Scientist: The target is hydrogenase 2 maturation protease, and the binder is a 67-residue minibinder.

The target sequence is: MKRYNGTLILGIGNYLMGDEGIGVHVARVLEEEELPDGVDVLDGGTGGFYLLEYFELYKHVILVDATLDGNAPGTIRLIKPRFAADFPPAMSTHDIGLKDLVSALQVLGKMPEIDLFVVSIESVQQQGIELTAKIASVVPDIIKEIKCLLHLNDEILAEPPFGNLVNMP

The starting binder is: QRLPDPAGNRPRWRRRLIRTIAQLEARYREVIAELEAQGGDDPDGIALAELAASIITKMRRYLAENP

Predicted starting complex, target first:
Amino acid sequence: MKRYNGTLILGIGNYLMGDEGIGVHVARVLEEEELPDGVDVLDGGTGGFYLLEYFELYKHVILVDATLDGNAPGTIRLIKPRFAADFPPAMSTHDIGLKDLVSALQVLGKMPEIDLFVVSIESVQQQGIELTAKIASVVPDIIKEIKCLLHLNDEILAEPPFGNLVNMP
Amino acid sequence: QRLPDPAGNRPRWRRRLIRTIAQLEARYREVIAELEAQGGDDPDGIALAELAASIITKMRRYLAENP
Repeated sequence: MKRYNGTLILGIGNYLMGDEGIGVHVARVLEEEELPDGVDVLDGGTGGFYLLEYFELYKHVILVDATLDGNAPGTIRLIKPRFAADFPPAMSTHDIGLKDLVSALQVLGKMPEIDLFVVSIESVQQQGIELTAKIASVVPDIIKEIKCLLHLNDEILAEPPFGNLVNMP
Repeated sequence: QRLPDPAGNRPRWRRRLIRTIAQLEARYREVIAELEAQGGDDPDGIALAELAASIITKMRRYLAENP
């Protein structure tokens, strides 16, 4: 099934609190674009345990979230966490978010492959949907990096794996 | 490619979370039994048991707060 081998792009954030919403903004832009077969996108809001099933359904989850890591606003990092402890301090994870979801998956041994894009933001945020000009300017950059990651995976999957000719009709 | 709103299907995700809590409780009991069999001196097993207990508590609270 495509979902067992598929990729989920999951945007996390507080859409109503300025730059904390960067992950949701990225997800909403991608909802309007054509993505490769087997790639789904979800606006995950501020998170919550209701998202747990999605982490179980996909082999690969690409996460986008804001972080309070002290770097200059707009700094993009790609992290490949293997454990809940590998997650940086993100605004959204304070609300029963990604760290708690990953902890459950870790205990159950059901952890998918995760690529986490974090965008550094300022600690003080104003209520509102709008991103600051700086953070808004990195949305296209994050999307470009996501597409590069998806394109690399497409090229790997397009080559037949050795010994995997069973599904050739 | 756009998924349905998962919060809008409250009975489905709640039932799934209840099942996940049961799985975590079973896993917790397995880890505790292994710790007792080994004499309890396994820091990794202790950490895993503590993590399981912590996340079970958070999941139960989440269910209570989202009826």

What does the site look like?

Colleague: It is mostly helical, with a hydrophobic surface formed by target Phe49, Tyr50, Leu52, Ala104, Val107 and Leu108, bordered by acidic Glu53, Glu56 and Asp100. The binder lays two helices across it, while its N-terminal loop reaches target Tyr54 and a strand carrying Asp40 and Leu42. All structures here, and all gains, losses and neutral effects, are computational estimates rather than measurements.

Scientist: Let's call the best design so far the parent. Compared with the starting parent, does the L24S/K58H version have improved predicted binding?

Colleague: No, predicted binding declines, and the variant has no reliable placement on the target. In the parent, Leu24 on the binder's first helix rests against target Val107 and Leu108, while Lys58 on its second helix touches target Phe49 and forms a salt bridge with Asp100. Serine is small and polar and histidine mostly uncharged, so either edit could be costly.

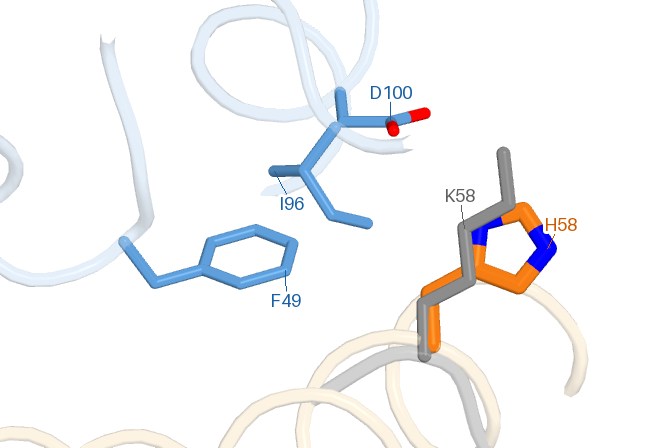
The K58H edit is shown near target Phe49, Ile96 and Asp100, with the old side chain gray, the new one orange and target residues blue. Only one of the repeated predictions is pictured each time, with dashes for its possible hydrogen bonds; the text counts only contacts that most of the models share.

Scientist: Does R16N/Y62V improve modelled binding, or is it a liability?

Colleague: Neither; it's about neutral in the prediction, so the parent stays. Binder Arg16 packs against target Glu53 and pairs with Glu56, whereas Asn16 hydrogen-bonds to Glu53. Binder Tyr62 covers target Gly48 and Phe49, whereas Val62 meets Phe49 and Ile96. The new contacts may offset those lost.

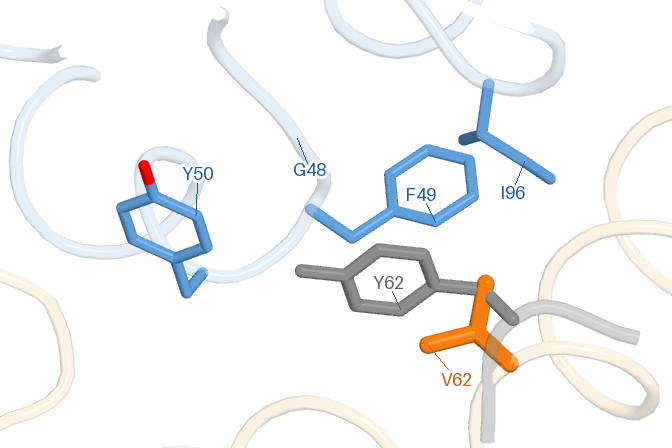
The Y62V edit is shown with target Gly48, Phe49, Tyr50 and Ile96.

Scientist: Characterise the predicted effect of L24Y/L51W on binding.

Colleague: Strongly unfavourable: binding is expected to suffer badly, and no dependable complex emerges. Both binder leucines touch target Val107 in the parent, with Leu51 also meeting target Ser103. Large aromatic rings may crowd that patch, though this trial cannot separate their effects.

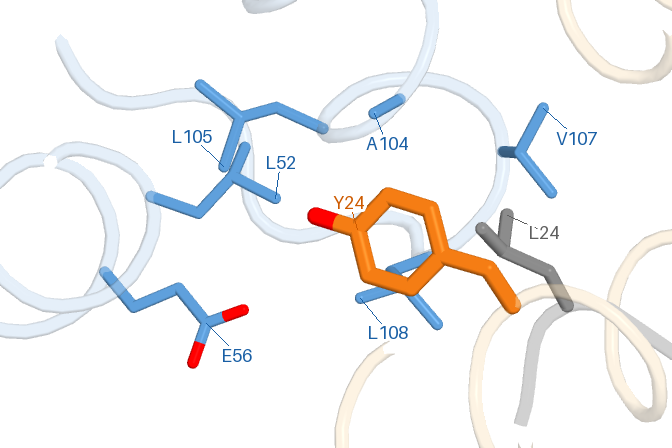
The L24Y edit is shown with target Leu52, Ala104, Val107 and Leu108.

Scientist: Is the L24S/Y62E version predicted to bind better than the parent?

Colleague: No, predicted binding drops. Binder Ser24 only grazes target Leu108, giving up leucine's packing against Val107 and Leu108. Binder Glu62 still meets target Phe49 but loses tyrosine's contact with Gly48. Both edits put more polar groups against hydrophobic surface, which probably accounts for the drop.

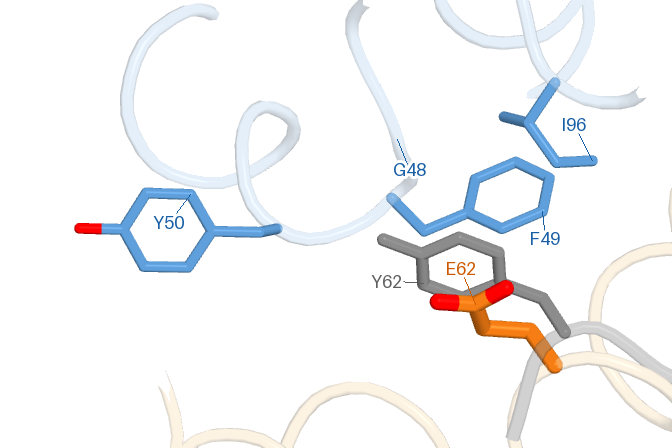
The Y62E edit is shown with target Gly48, Phe49, Tyr50 and Ile96.

Scientist: Does I55L help predicted binding, or is it a liability?

Colleague: It improves predicted binding, and this variant becomes the parent. On the binder's second helix, Leu55 touches target Asp100, Ser103 and Ala104, just as isoleucine does. Elsewhere, binder Gln23 gains packing against target Leu108. Leucine branches farther from the backbone and generally suits helices better, so it may settle more comfortably here, but its unchanged partners don't explain the gain.

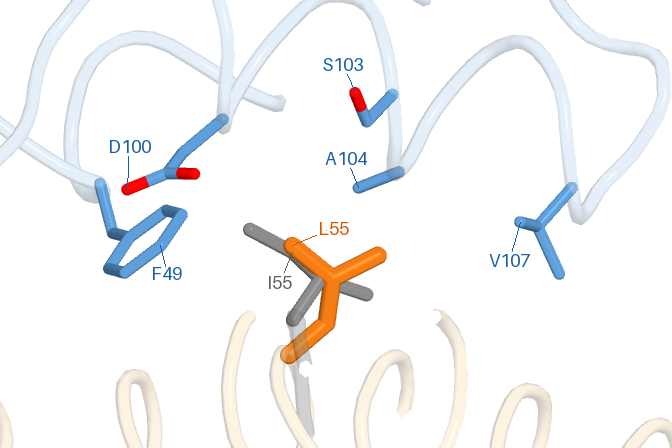
The I55L edit is shown with target Asp100, Ser103 and Ala104.

Scientist: How would you characterise the effect of L17K/L48P?

Colleague: Very unfavourable: modelled binding falls steeply, leaving the binder's position uncertain. The parent's Leu17, on the first helix, lies against target Phe49, and its Leu48, on the second, against target Val107. Lysine brings charge to a hydrophobic contact, and proline can disrupt a helix. Either could be responsible.

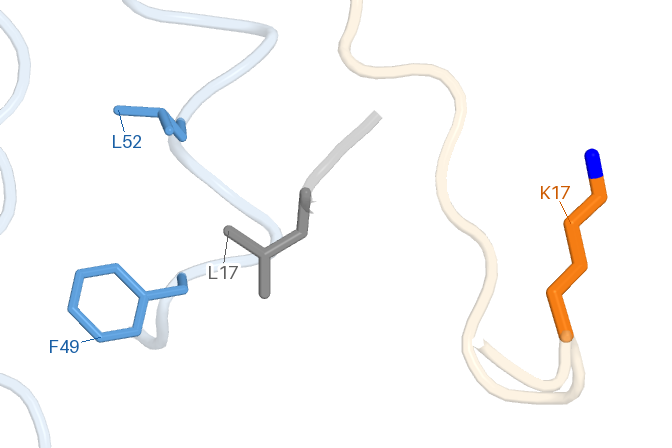
The L17K edit is shown near target Phe49 and Leu52, with the variant laid onto the parent's pose.

Scientist: Against the parent, does T20I/L51G show improved computed binding?

Colleague: No, computed binding declines sharply, with no trustworthy bound arrangement. In the parent, binder Thr20 touches target Leu52, and binder Leu51 touches target Ser103 and Val107. Glycine removes a packing side chain and tends to loosen helices, which is a plausible cause, but the bulkier isoleucine may also contribute.

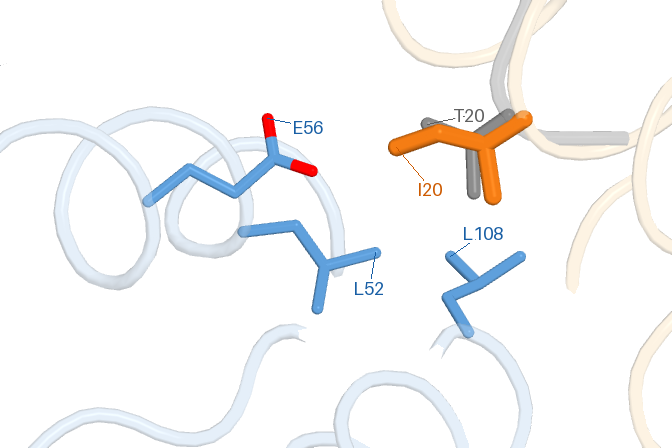
The T20I edit is shown with target Leu52, Glu56 and Leu108.

Scientist: Is L24F/L55F an improvement or a liability?

Colleague: It's a severe liability for predicted binding, and the complex cannot be modelled with confidence. The parent's Leu24 and Leu55 both meet the target helix carrying Asp100, Ala104 and Val107. Phenylalanine keeps them hydrophobic, so the trouble is more likely size or shape at one or both positions.

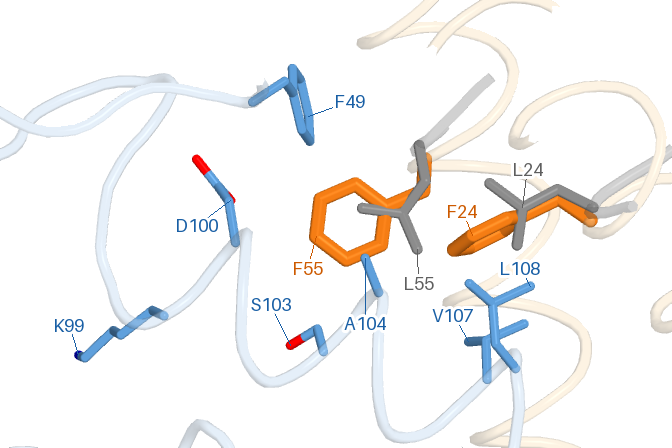
The L24F/L55F edits are shown with target Phe49, Asp100, Ser103, Ala104, Val107 and Leu108.

Scientist: Characterise the effect of L17M.

Colleague: Unfavourable: predicted binding suffers. Binder Met17 still touches target Phe49, as leucine does, but binder Lys58 loses its contact with that ring, and binder Tyr62 loses target Gly48. The longer, more flexible methionine may disturb how its neighbours gather around the ring.

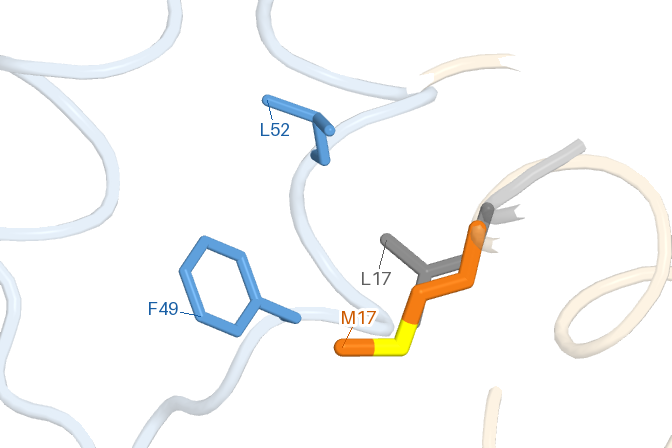
The L17M edit is shown with target Phe49 and Leu52.

Scientist: Does the L17Y/L24W version improve on the parent's expected binding?

Colleague: No, expected binding declines greatly, and no credible placement is found. The parent's Leu17 meets target Phe49, and its Leu24 meets target Val107 and Leu108. Both replacements are much bulkier and could hold the binder's first helix away from the surface.

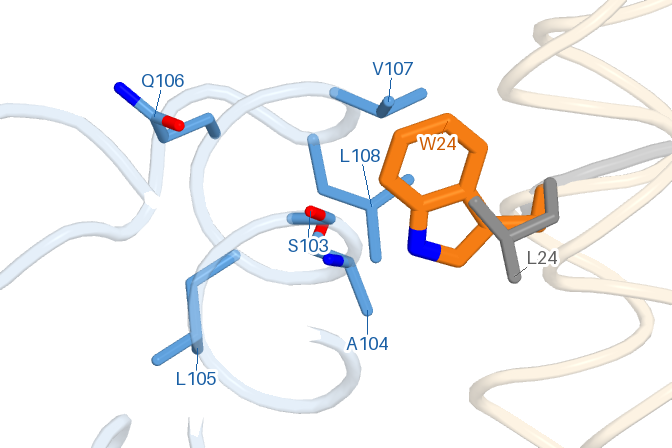
The L24W edit is shown near target Ala104, Val107 and Leu108, with the variant laid onto the parent's pose.

Scientist: Does L17F/K58E improve modelled binding, or count against it?

Colleague: It's a liability in the prediction. Binder Phe17 keeps target Phe49 and adds Ile96, but binder Glu58 replaces the salt bridge to target Asp100 with a nearby like charge. Binder Tyr62 also loses target Gly48 and Phe49, and binder Gln23 loses a hydrogen bond to target Lys110. Gains elsewhere, including a salt bridge from binder Arg16 to target Glu53, don't compensate. Repulsion is a likely contributor, though it isn't isolated.

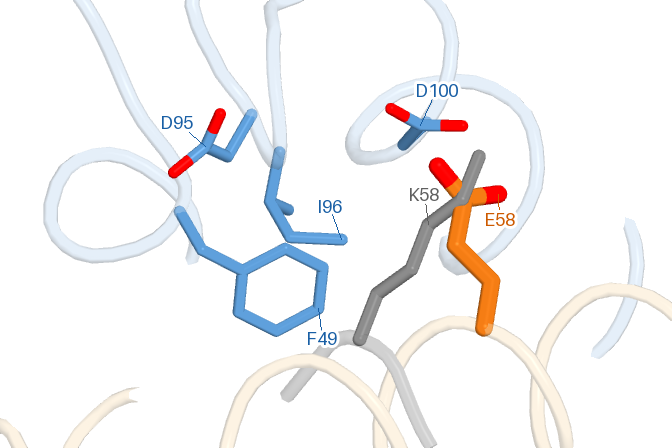
The K58E edit is shown with target Phe49, Asp95, Ile96 and Asp100.

Scientist: What is the predicted effect of L17I/A52I on binding?

Colleague: Favourable: predicted binding improves, and both edits join I55L in the parent. Binder Ile17 keeps the contact with target Phe49. On the second helix, binder Ile52 packs against target Val107, which alanine hardly reaches, while binder Leu48 and Leu51 let go of it. Isoleucine may cover that valine better, or fit the phenylalanine better; neither edit can take the credit alone. Binder Arg12 also gains contact with target Glu53.

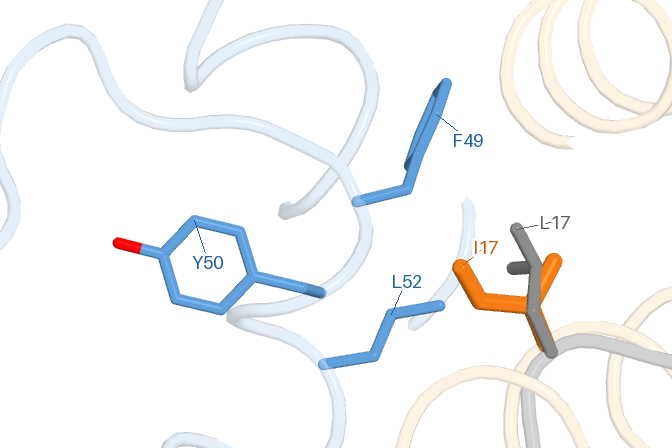
The L17I edit is shown with target Phe49, Tyr50 and Leu52.

Scientist: Compared with this parent, does R27E/L55K have improved predicted binding?

Colleague: No, predicted binding is far weaker, and the bound arrangement is unresolved. The parent's Arg27 only brushes target Val107, whereas its Leu55 sits against target Asp100, Ser103 and Ala104. Lysine might seem a partner for that aspartate, but burying its charge could cost more than pairing returns. The charge reversal at binder position 27 may matter too.

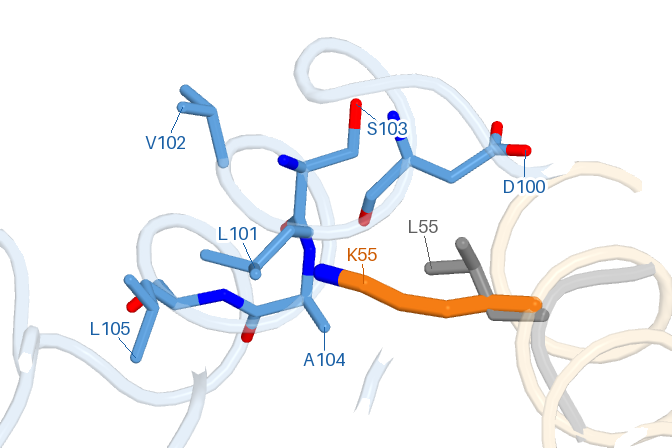
The L55K edit is shown near target Asp100, Ser103 and Ala104, with the variant laid onto the parent's pose.

Scientist: Does P6M/R16H improve computed binding, or is it a liability?

Colleague: It improves computed binding, so both edits are carried forward. In the parent's loop, Pro6 has no consistent contact by this stage. Binder Met6 lies against target Glu53, Tyr54 and Leu57, and its backbone hydrogen-bonds to Tyr54. Neighbouring binder Ala7 gains a backbone hydrogen bond to the same tyrosine, plus packing against it and target Tyr50.

Binder His16 keeps arginine's packing against target Leu52, Glu53 and Glu56, trading the Glu56 salt bridge for a hydrogen bond, while binder Arg12 loses its packing against target Glu53. A better-seated loop plausibly explains the gain, but the edits aren't tested separately.

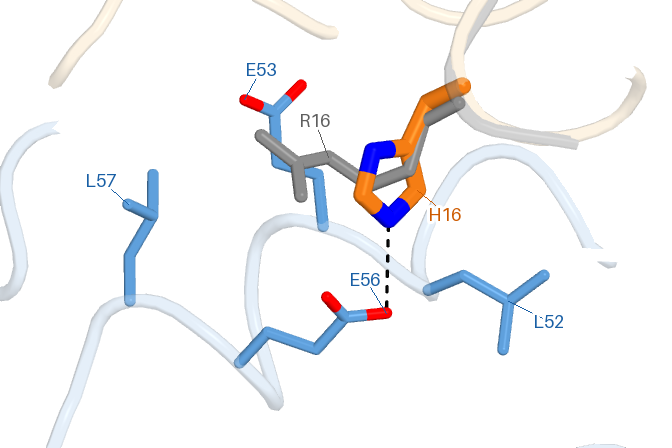
The R16H edit is shown with target Leu52, Glu53, Glu56 and Leu57.

Scientist: Characterise the effect of W13I/L24Y.

Colleague: Strongly unfavourable: modelled binding suffers heavily, and the binder has no convincing placement. The parent's Trp13, on the first helix, rests against target Tyr50, and isoleucine offers less surface for that contact. Tyrosine in place of binder Leu24 may again crowd target Val107 and Leu108.

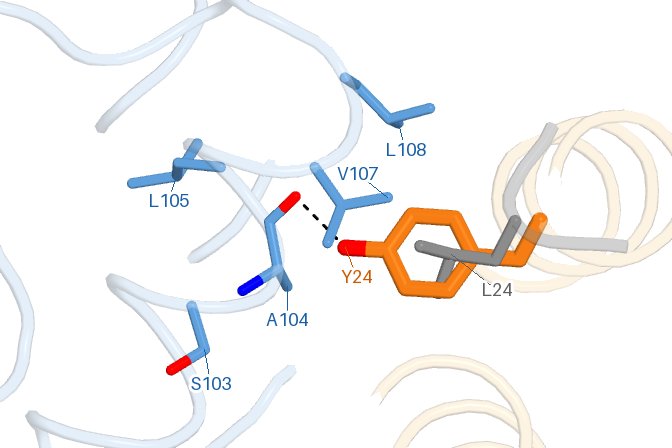
The L24Y edit is shown with target Ser103, Ala104, Val107 and Leu108.

Scientist: Is the R19V/I52V version predicted to bind better than the parent?

Colleague: No, predicted binding is about on a par, and the parent is kept. Binder position 19, on the first helix, makes no lasting target contact as arginine or valine. Binder Val52 still packs against target Val107, suggesting that a smaller branched side chain can serve. Binder Arg27 gains contact with target Val107, while binder Ala7 loses packing against target Tyr54.

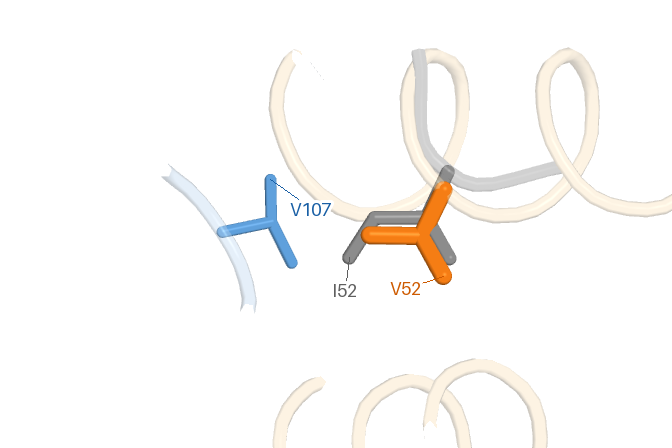
The I52V edit is shown with target Val107.

Scientist: Which design comes out best overall?

Colleague: The one carrying P6M/R16H/L17I/A52I/I55L. Its predicted binding is far better than the start's, and its interface is modelled with confidence.

Its sequence is: QRLPDMAGNRPRWRRHIIRTIAQLEARYREVIAELEAQGGDDPDGIALAELIASLITKMRRYLAENP

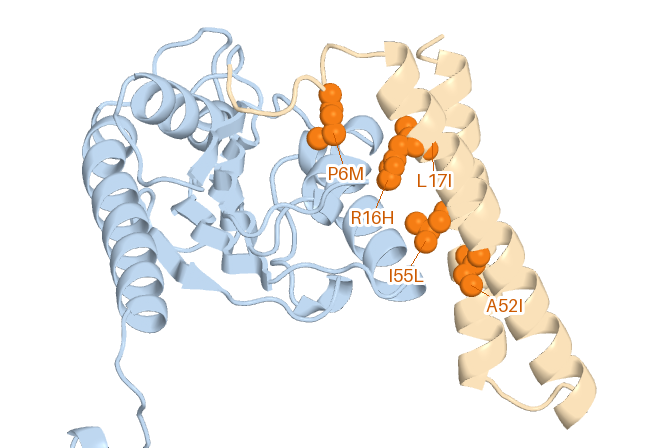
The whole final complex is shown with the target pale blue, the binder pale orange and side chains that differ from the start as orange spheres.

Scientist: What does this target want from a binder?

Colleague: The predictions favour branched aliphatic side chains at the centre: binder Ile17 against target Phe49, binder Leu24 against target Val107 and Leu108, binder Ile52 or Val52 against target Val107, and binder Leu55 against target Asp100, Ser103 and Ala104. Only two preferences are isolated, leucine over isoleucine at binder position 55 and leucine over methionine at 17.

Around that centre, the favoured design keeps binder Trp13 on target Tyr50, and binder Met59 and Tyr62 on target Phe49. Positive or hydrogen-bonding groups meet the acidic border, with binder Lys58, Arg12 and His16 pairing with target Asp100, Glu53 and Glu56 respectively. The binder's loop, including Met6, holds target Tyr54 through packing and backbone hydrogen bonds.

The warnings come mostly from paired edits, so they are less certain. In the binder, the predictions favour avoiding aromatic bulk at 17, 24, 51 and 55, serine at 24, lysine at 17 or 55, glutamate at 58 or 62, and proline or glycine within the second helix.